Fitting an antibody Fv to a SnoaL-like protein

A surface that mixes hydrocarbon with polar groups sets a binder two tasks at once: it must cover the nonpolar atoms closely, and it must supply hydrogen-bond partners for the polar atoms that it takes out of water. The site considered here, on a SnoaL-like domain-containing protein from Acinetobacter gerneri, posed this problem. Alanine and leucine lay among asparagine and glutamine along a helix, flanked by loops bearing aromatic rings.

The target sequence was: MKQFDLKQRAIEFLGLITQGEIQQAYADYAAENMIHHNAYFKGDRESLKNGMLANDQLFPHKIYDVKHVYQDQETVIVHAHLRFEIDDIGMNVIHICRFEQAKIVELWDIGQTIPTEKLNENGVF

The starting antibody Fv was: VH: EVQLQQSGTVLARPGASVKMSCEASGYDFDFLAIHWVKQRPGQGLEWIGAIHAPIGLTSYIQKFKGKAKLTAVTSTTSVYMELSSLTNEDSAVYYCTLWDGSSNNDYWGQGTLVTVSA VL: EIVLTQSPVTLSVTPGDSVSLSCRASRDVRNYLHWFQQTSHESPRLLIKYASESLSGIPSRFSGSGSGTDFTLSINSVETEDFGMYFCQQRFYSEKTFGGGTKLEIK

Here is the predicted structure of the unmutated complex.
Amino acid sequence: MKQFDLKQRAIEFLGLITQGEIQQAYADYAAENMIHHNAYFKGDRESLKNGMLANDQLFPHKIYDVKHVYQDQETVIVHAHLRFEIDDIGMNVIHICRFEQAKIVELWDIGQTIPTEKLNENGVF
Amino acid sequence: EVQLQQSGTVLARPGASVKMSCEASGYDFDFLAIHWVKQRPGQGLEWIGAIHAPIGLTSYIQKFKGKAKLTAVTSTTSVYMELSSLTNEDSAVYYCTLWDGSSNNDYWGQGTLVTVSA
Amino acid sequence: EIVLTQSPVTLSVTPGDSVSLSCRASRDVRNYLHWFQQTSHESPRLLIKYASESLSGIPSRFSGSGSGTDFTLSINSVETEDFGMYFCQQRFYSEKTFGGGTKLEIK
Repeated sequence: MKQFDLKQRAIEFLGLITQGEIQQAYADYAAENMIHHNAYFKGDRESLKNGMLANDQLFPHKIYDVKHVYQDQETVIVHAHLRFEIDDIGMNVIHICRFEQAKIVELWDIGQTIPTEKLNENGVF
Repeated sequence: EVQLQQSGTVLARPGASVKMSCEASGYDFDFLAIHWVKQRPGQGLEWIGAIHAPIGLTSYIQKFKGKAKLTAVTSTTSVYMELSSLTNEDSAVYYCTLWDGSSNNDYWGQGTLVTVSA
Repeated sequence: EIVLTQSPVTLSVTPGDSVSLSCRASRDVRNYLHWFQQTSHESPRLLIKYASESLSGIPSRFSGSGSGTDFTLSINSVETEDFGMYFCQQRFYSEKTFGGGTKLEIK
């Protein structure tokens, strides 16, 4: 049975998405039956893909700066700084990818807007 | 058949506000993103901004920040643009347009004429 | 700050002539350059996507070329329904800038 580098696959998927290669990202990394938990879209694969395509129209050159990657069994957690544009303060985001073999079958995304004045002396990353 | 139906002609006075609508019909899912374009009589096209309707995320060109406000109602296929503090420079036709990447088609509304006069 | 400059501003031709319209971007837009036609007082119509991609329902006499900052729309053997305005638009940056347009008119 092949063992896949799931951390790397999660990073590659999210990198393609933020670089605007959404069709390729889904073709290569998303299972046909993938479900997701973004509260703004219907829970099927195609609805999230279409949402990502629409977001790319507004912000075609996002910056996804990976801070930490964790793995528990077939589940990978990616902690990143997402900016919609180069001058954007951005968001603190978590993507959780559950794999079966080499394909993502379940996806969560969670985000926190980064305030301009931060009370927390430790920062947000 | 995807169609974008826009609200009717507006006559307004300087200093007022106007809110116009764009209703999408004839496709299987919610909006991808709706863009708004201004065209003054005899002039070129000017991109105003866009809204990603399901999440309400917006982007505007700097000139229209504070002038235009885009909103959407998630339970319908309608988006809205409000123009505030109207001047004669706001007299134009305003188009909404949908750029569907999955079908490689653009869809355009018929335009809303706004006339600002004293 | 991205500007698209179209030239010529006006192009007067006889039906049957072949023409080229220019669009120059002030910054690199890769191939994210699209061409529109607007005839009469109707909504713009997309002619060419991504600098050179053909579209269903658009006559084959329309073609596009270029990348980066220099783009061309070619009309091979202009027909009477082709007279009107032509705009380029970039979709590479967040602001989706249009060019100023080229008017194609009968000589």

All structures were computed, and every verdict on binding came from a predicted assessment of the interface, not from measurement. Residues are numbered sequentially along each chain rather than by an antibody convention. Binder residues carry the prefix VH or VL, and those without a prefix belong to the target. Each trial altered the baseline, meaning the best design up to that point.

In the starting model, VH A33 lay against target A54, while VH A50, VH H52 and VH S59 gathered around L58. Target Q57 formed hydrogen bonds with VH H35, with the backbone of VH W99 and, through its own backbone, with VL K96.

Trial 1. Against the target, VH H52R, VH P54R and VH L57F, all in CDR-H2, made for a far worse predicted binder. The histidine had touched F41, A54, N55 and L58, the proline F41, and the leucine F59 and F84. The variant could not be placed reliably, so its contacts were unknown. Long, charged arginines may have suited this largely nonpolar patch poorly, but no edit was tested alone, and all were discarded.

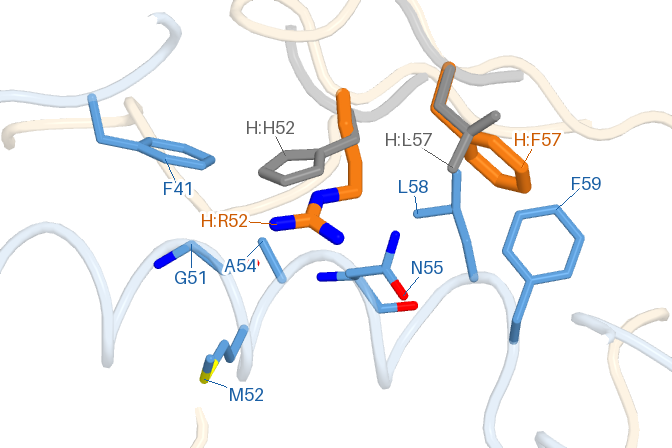
VH H52R and VH L57F are overlaid on the earlier pose near target F41, A54, N55, L58 and F59, with old side chains in gray, new ones in orange and target residues in blue. Dashes in these pictures mark polar contacts in a single prediction; only those that persist from model to model count as bonds in the text.

Trial 2. The combination of VH A33Q, VH T58I and VL F92N was a predicted loss for binding. In CDR-H1, the glutamine replaced a nonpolar contact with A54 by a hydrogen bond to its backbone. The asparagine traded ring packing against H61 for a hydrogen bond, and the isoleucine only grazed F59. Despite some new contacts elsewhere, VH H35 lost its bond to Q57, VH A50 left L58 and VH H52 left F41. The additions apparently did not repay this disturbance, and the baseline stood.

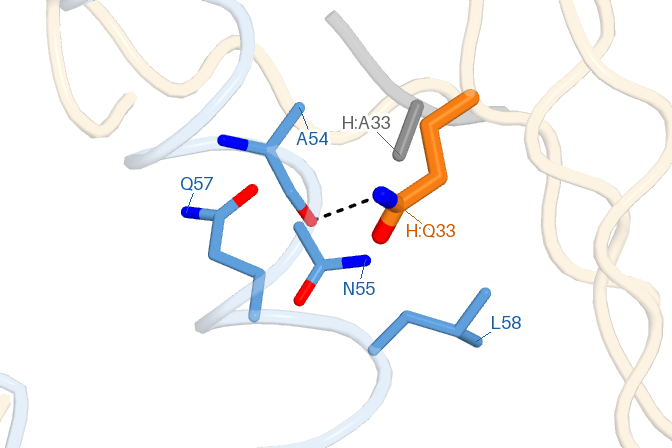
VH A33Q is shown with target A54, N55, Q57 and L58.

Trial 3. The binder with VH A33M was expected to bind far less avidly than the baseline. Alanine had rested its methyl group on A54, whereas methionine left no dependable model of the complex. Because this edit came alone, hydrophobicity was evidently not sufficient here, and the long side chain probably exceeded the available space. The edit was dropped.

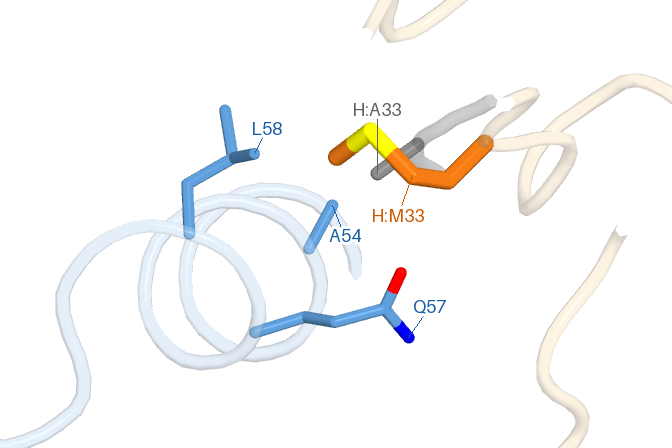
VH A33M is shown beside target A54, Q57 and L58.

Trial 4. Together, VH H35Y, VH S59Y and VL K96S made for a much worse binder in the prediction. The histidine and lysine had both hydrogen-bonded to Q57, and the serine had lain against L58 and F59. No trustworthy binding arrangement emerged. Removing partners of Q57 or crowding the site with tyrosine rings could each have been responsible, and none of the edits was kept.

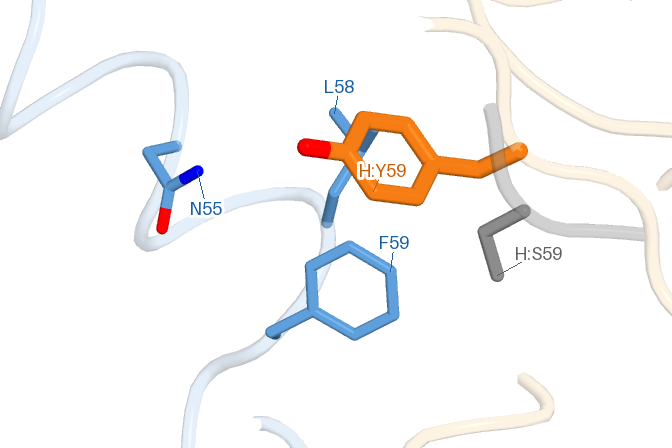
VH S59Y is superimposed on the earlier pose beside target N55, L58 and F59.

Trial 5. The set VH S59G, VL R91K and VL K96R was a large computed loss for binding. Previously, VH S59 had touched L58 and F59, VL K96 had bonded to the Q57 backbone, and VL R91 had made no stable target contact. The variant's placement was uncertain. Exchanging lysine and arginine preserves charge but changes hydrogen-bond geometry, while glycine loosens a backbone, so several causes were plausible. The baseline was retained.

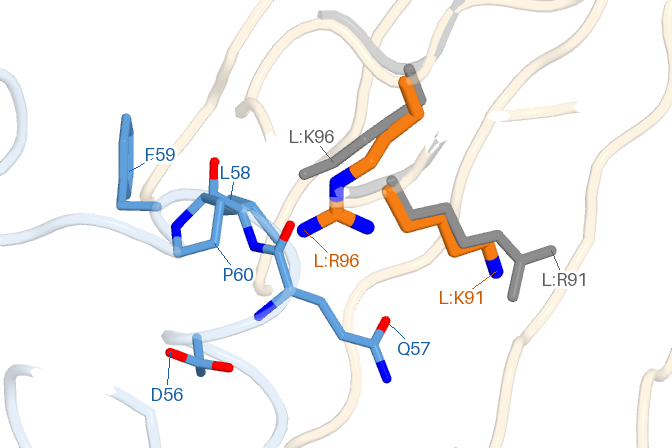
VL K96R and VL R91K are overlaid on the earlier pose near target D56, Q57, L58, F59 and P60.

Trial 6. With VH A33V, the binder was expected to hold the target more avidly than the baseline. Alanine had reached only A54, but valine also met Q57 and L58. Nearby, VH L57 gained contact with L58, and VH H52 lost contact with N55. Valine branches close to the backbone, so it probably filled a shallow space without the reach of methionine or glutamine. The edit entered the baseline.

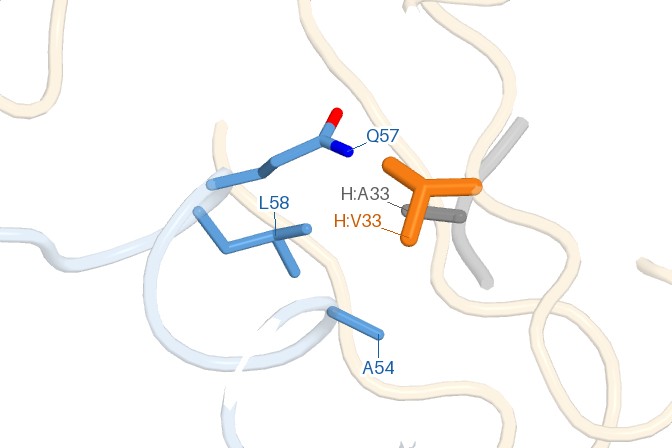
VH A33V is shown with target A54, Q57 and L58.

Trial 7. Against the target, VH F31Y, VL Y93F and VL K96A made for a worse modelled binder. VH F31 had touched S47 and N50; tyrosine kept these contacts, added F41 and G51, and hydrogen-bonded to S47. Either ring at VL 93 merely brushed P60. Alanine at VL 96, however, gave up the bond to the Q57 backbone. That loss was the likeliest cause, although it was not isolated, and the set was rejected.

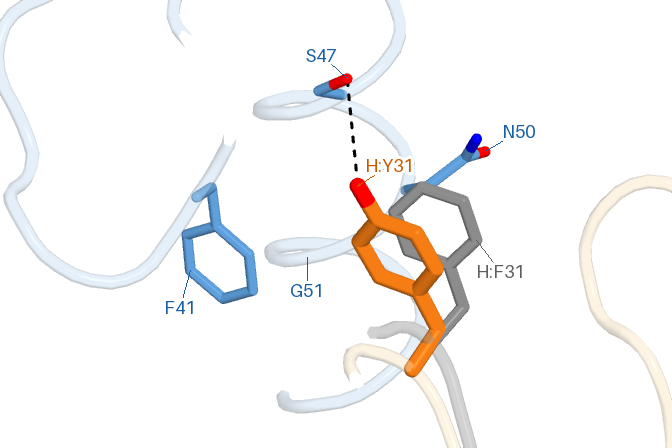
VH F31Y is shown among target F41, S47, N50 and G51.

Trial 8. VL F92Q, in CDR-L3, was predicted to be binding-neutral. Phenylalanine had leaned against H61 and bonded to it through the binder's backbone. Glutamine offered a side-chain hydrogen bond instead, and VL S94 gained a bond to the L58 backbone. The exchange seemed roughly even, suggesting that the ring was dispensable. The baseline kept its phenylalanine.

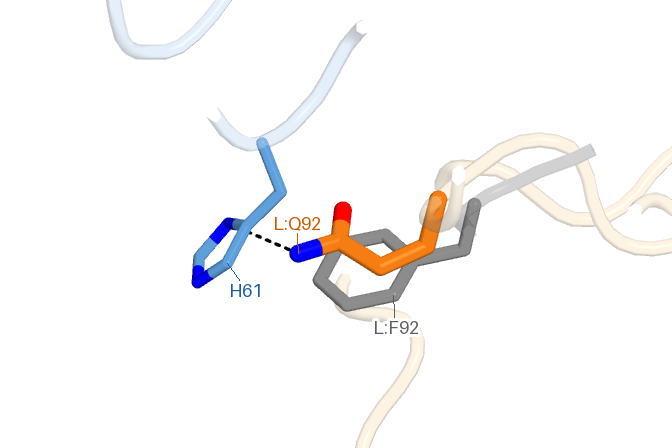
VL F92Q is shown next to target H61.

Trial 9. The binder with VH G101V was predicted to bind more avidly than the baseline. This CDR-H3 glycine had made no lasting contact with the target. Valine lay against N50, L53 and A54, and VH W99 now also pressed against Q57. A compact hydrocarbon side chain presumably covered helix surface that glycine had left open. The edit was carried forward alongside VH A33V.

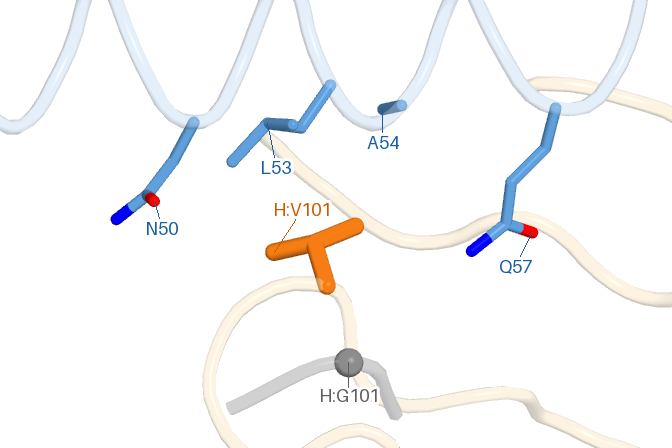
VH G101V is shown with target N50, L53, A54 and Q57.

Trial 10. VH V33I, with VL R30Y and VL Y32L in CDR-L1, made for a far worse predicted binder. Isoleucine touched A54, Q57 and L58 just as valine had, but VH F31 lost its baseline contacts with F41 and G51, and VH H52 parted from L58. Replacing VL R30 removed a salt bridge to E21, while neither residue at VL 32 engaged the target steadily. The larger isoleucine may have displaced its neighbors, but its effect could not be separated from those of the VL edits. All were discarded.

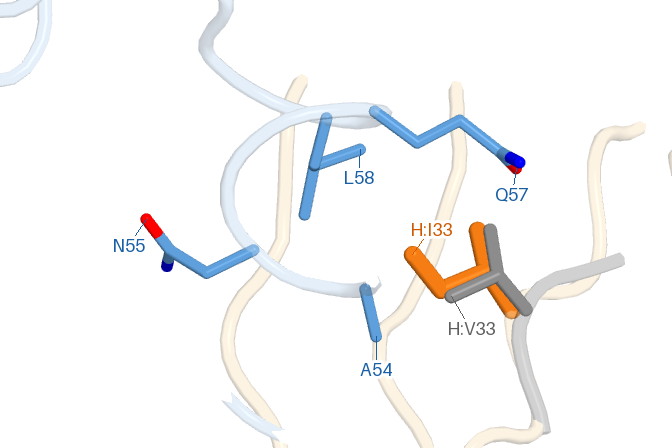
VH V33I is shown beside target A54, N55, Q57 and L58.

Trial 11. The combination of VH F31Y, VH I55K and VL F92G was a computed gain for binding. Tyrosine preserved the ring contacts with F41, N50 and G51 and exchanged packing against S47 for a hydrogen bond to its backbone. Lysine gave up isoleucine's contact with Y40, and glycine retained only the backbone bond to H61. Meanwhile, VL R30 gained a hydrogen bond to the Q19 backbone, and VL Y32 bonded to E21 and the G20 backbone. Removing the VL ring may have let CDR-L1 settle closer, though no single edit could be credited. All three joined the baseline.

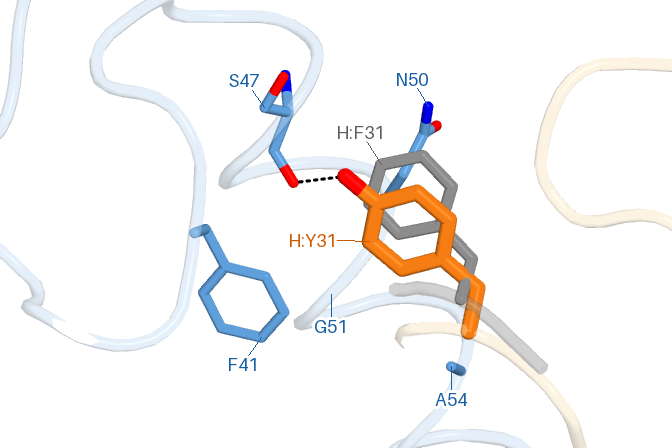
VH F31Y is shown with target F41, S47, N50, G51 and A54.

Trial 12. The binder with VH D30R, VH H35R and VH S59F was expected to bind far less avidly than the baseline. The aspartate had only skimmed Y40 and F41, but the histidine had bonded to Q57 and the serine had adjoined L58. The new complex could not be modelled with confidence. As in trial 4, larger residues at VH 35 and VH 59 may have crowded the center of the interface. The baseline was unchanged.

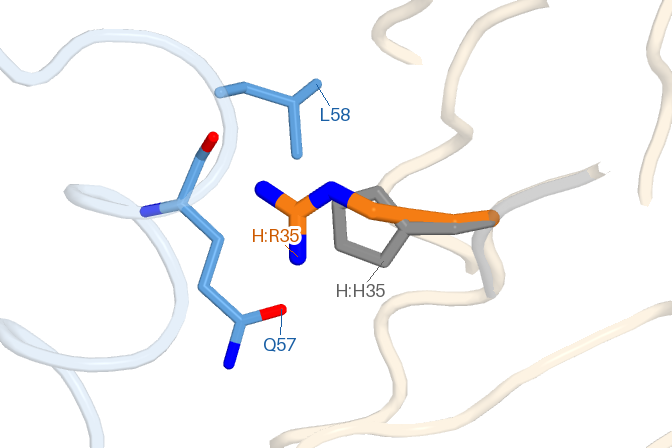
VH H35R is superimposed on the earlier pose near target Q57 and L58.

Trial 13. Against the target, VL E53T made for an essentially unchanged binder in the prediction. Neither glutamate nor threonine at this CDR-L2 position made a persistent target contact, so the negative charge probably contributed little. The edit was not adopted.

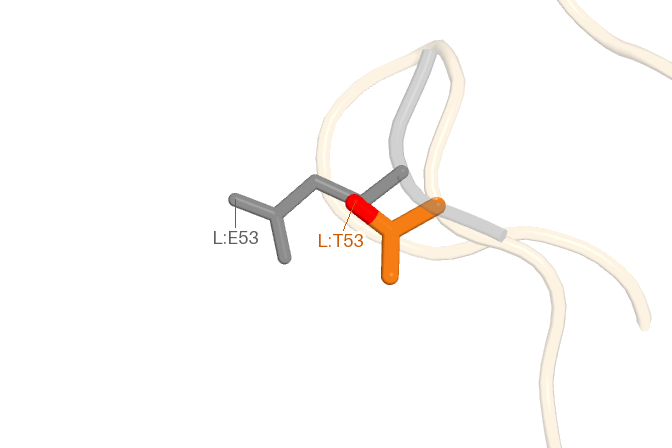
VL E53T is shown with no target residue close enough to be drawn.

Trial 14. VL S54L, also in CDR-L2, was binding-neutral as modelled. Leucine, like serine, stayed clear of the target, so its added hydrocarbon had no target surface to cover. A contact appeared between VH Y31 and S47 without appreciable effect, and the serine was retained.

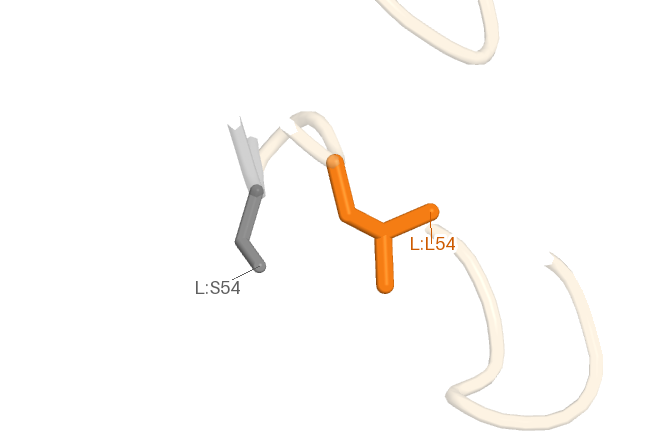
VL S54L is shown with no target residue within drawing range.

Trial 15. With VH Y31R, the binder was predicted to hold the target less avidly than the baseline. Tyrosine had spanned F41, N50 and G51 and bonded to the S47 backbone, whereas arginine touched only N50. CDR-H2 picked up contacts with Y40, F41 and F59, but VH A50 and VH H52 lost L58, and VH V101 lost N50. A flat ring appeared to suit this patch better than a flexible, charged chain. Tyrosine stayed.

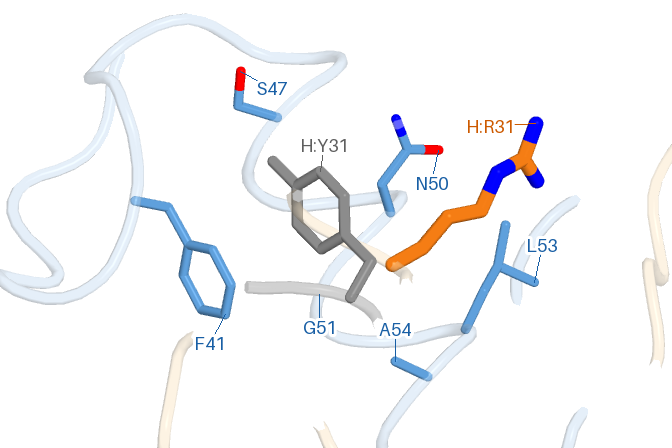
VH Y31R is shown among target F41, S47, N50, G51, L53 and A54.

Trial 16. VL R30T made for a binder of about the same predicted strength. Arginine had formed a salt bridge with E21 and a hydrogen bond to the Q19 backbone. Threonine kept neither, while VH Y31 gained contact with S47. The contacts did not readily explain the tie, although exposed charge pairs often yield little because water competes for both partners. The baseline stood.

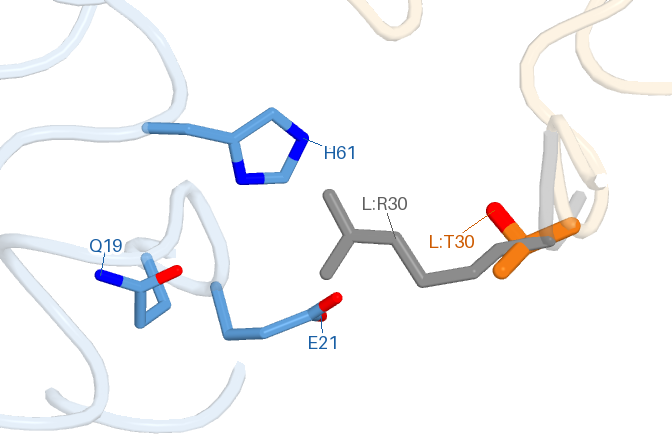
VL R30T is shown with target Q19, E21 and H61.

Trial 17. VL R30N was computed to be binding-neutral. Asparagine lost the arginine's links to Q19 and E21, retaining only a glancing contact with the latter. Together with the threonine result, this suggested that the salt bridge was dispensable and that its loss alone was unlikely to explain trial 10. The edit was not carried forward.

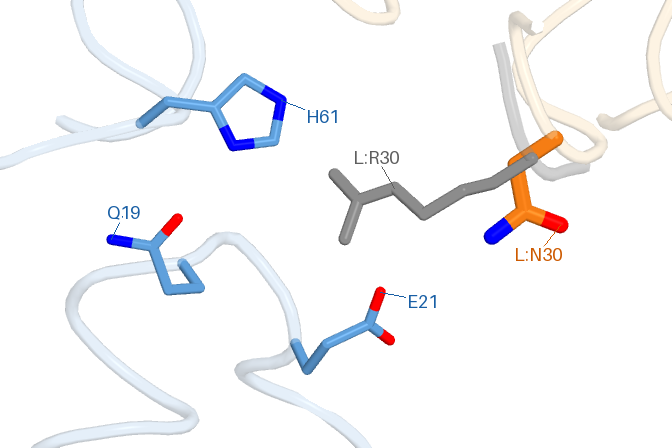
VL R30N is shown near target Q19, E21 and H61.

The best design overall was the baseline established in trial 11, carrying VH F31Y, VH A33V, VH I55K, VH G101V and VL F92G. It was predicted to bind far better than the starting Fv, and its interface was modelled with confidence.

Its sequence was: VH: EVQLQQSGTVLARPGASVKMSCEASGYDFDYLVIHWVKQRPGQGLEWIGAIHAPKGLTSYIQKFKGKAKLTAVTSTTSVYMELSSLTNEDSAVYYCTLWDVSSNNDYWGQGTLVTVSA VL: EIVLTQSPVTLSVTPGDSVSLSCRASRDVRNYLHWFQQTSHESPRLLIKYASESLSGIPSRFSGSGSGTDFTLSINSVETEDFGMYFCQQRGYSEKTFGGGTKLEIK

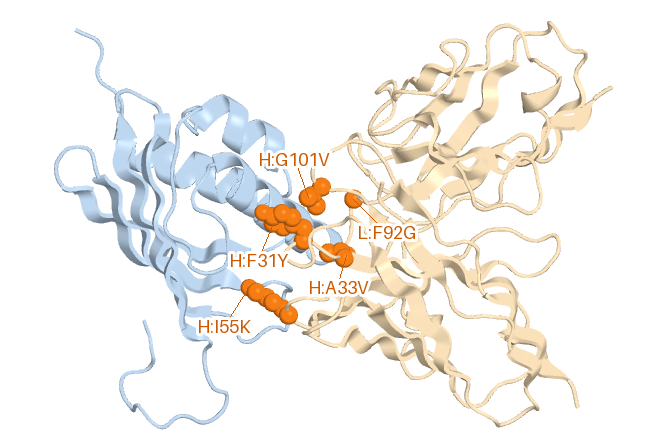
The whole final complex is shown with the target in pale blue, the binder in pale orange and the side chains that differ from the start as orange spheres.

The predictions favored a binder that fitted closely along the target helix from N50 to L58. The clearest evidence supported short, branched, nonpolar side chains: valine at VH 33 against A54, Q57 and L58, and valine at VH 101 against N50, L53 and A54. At VH 31, an aromatic ring across F41, N50 and G51 was preferred to arginine, although the advantage of tyrosine over phenylalanine was never isolated.

The favored designs also kept VH H35, VL K96 and the VH W99 backbone as hydrogen-bond partners for Q57, with VH H52 and the small VH A50 and VH S59 around L58. Every variant that altered VH 35, VH 52, VH 59 or VL 96 fared worse, though always in company with other edits. The periphery was more permissive: VL 92 did not need a ring, VL 30 did not need a charge, and the edits at VL 53 and VL 54 made little difference. Above all, the predictions argued against long side chains at VH 33 and, less directly, against adding bulk beside Q57 and L58 or depriving Q57 of its partners.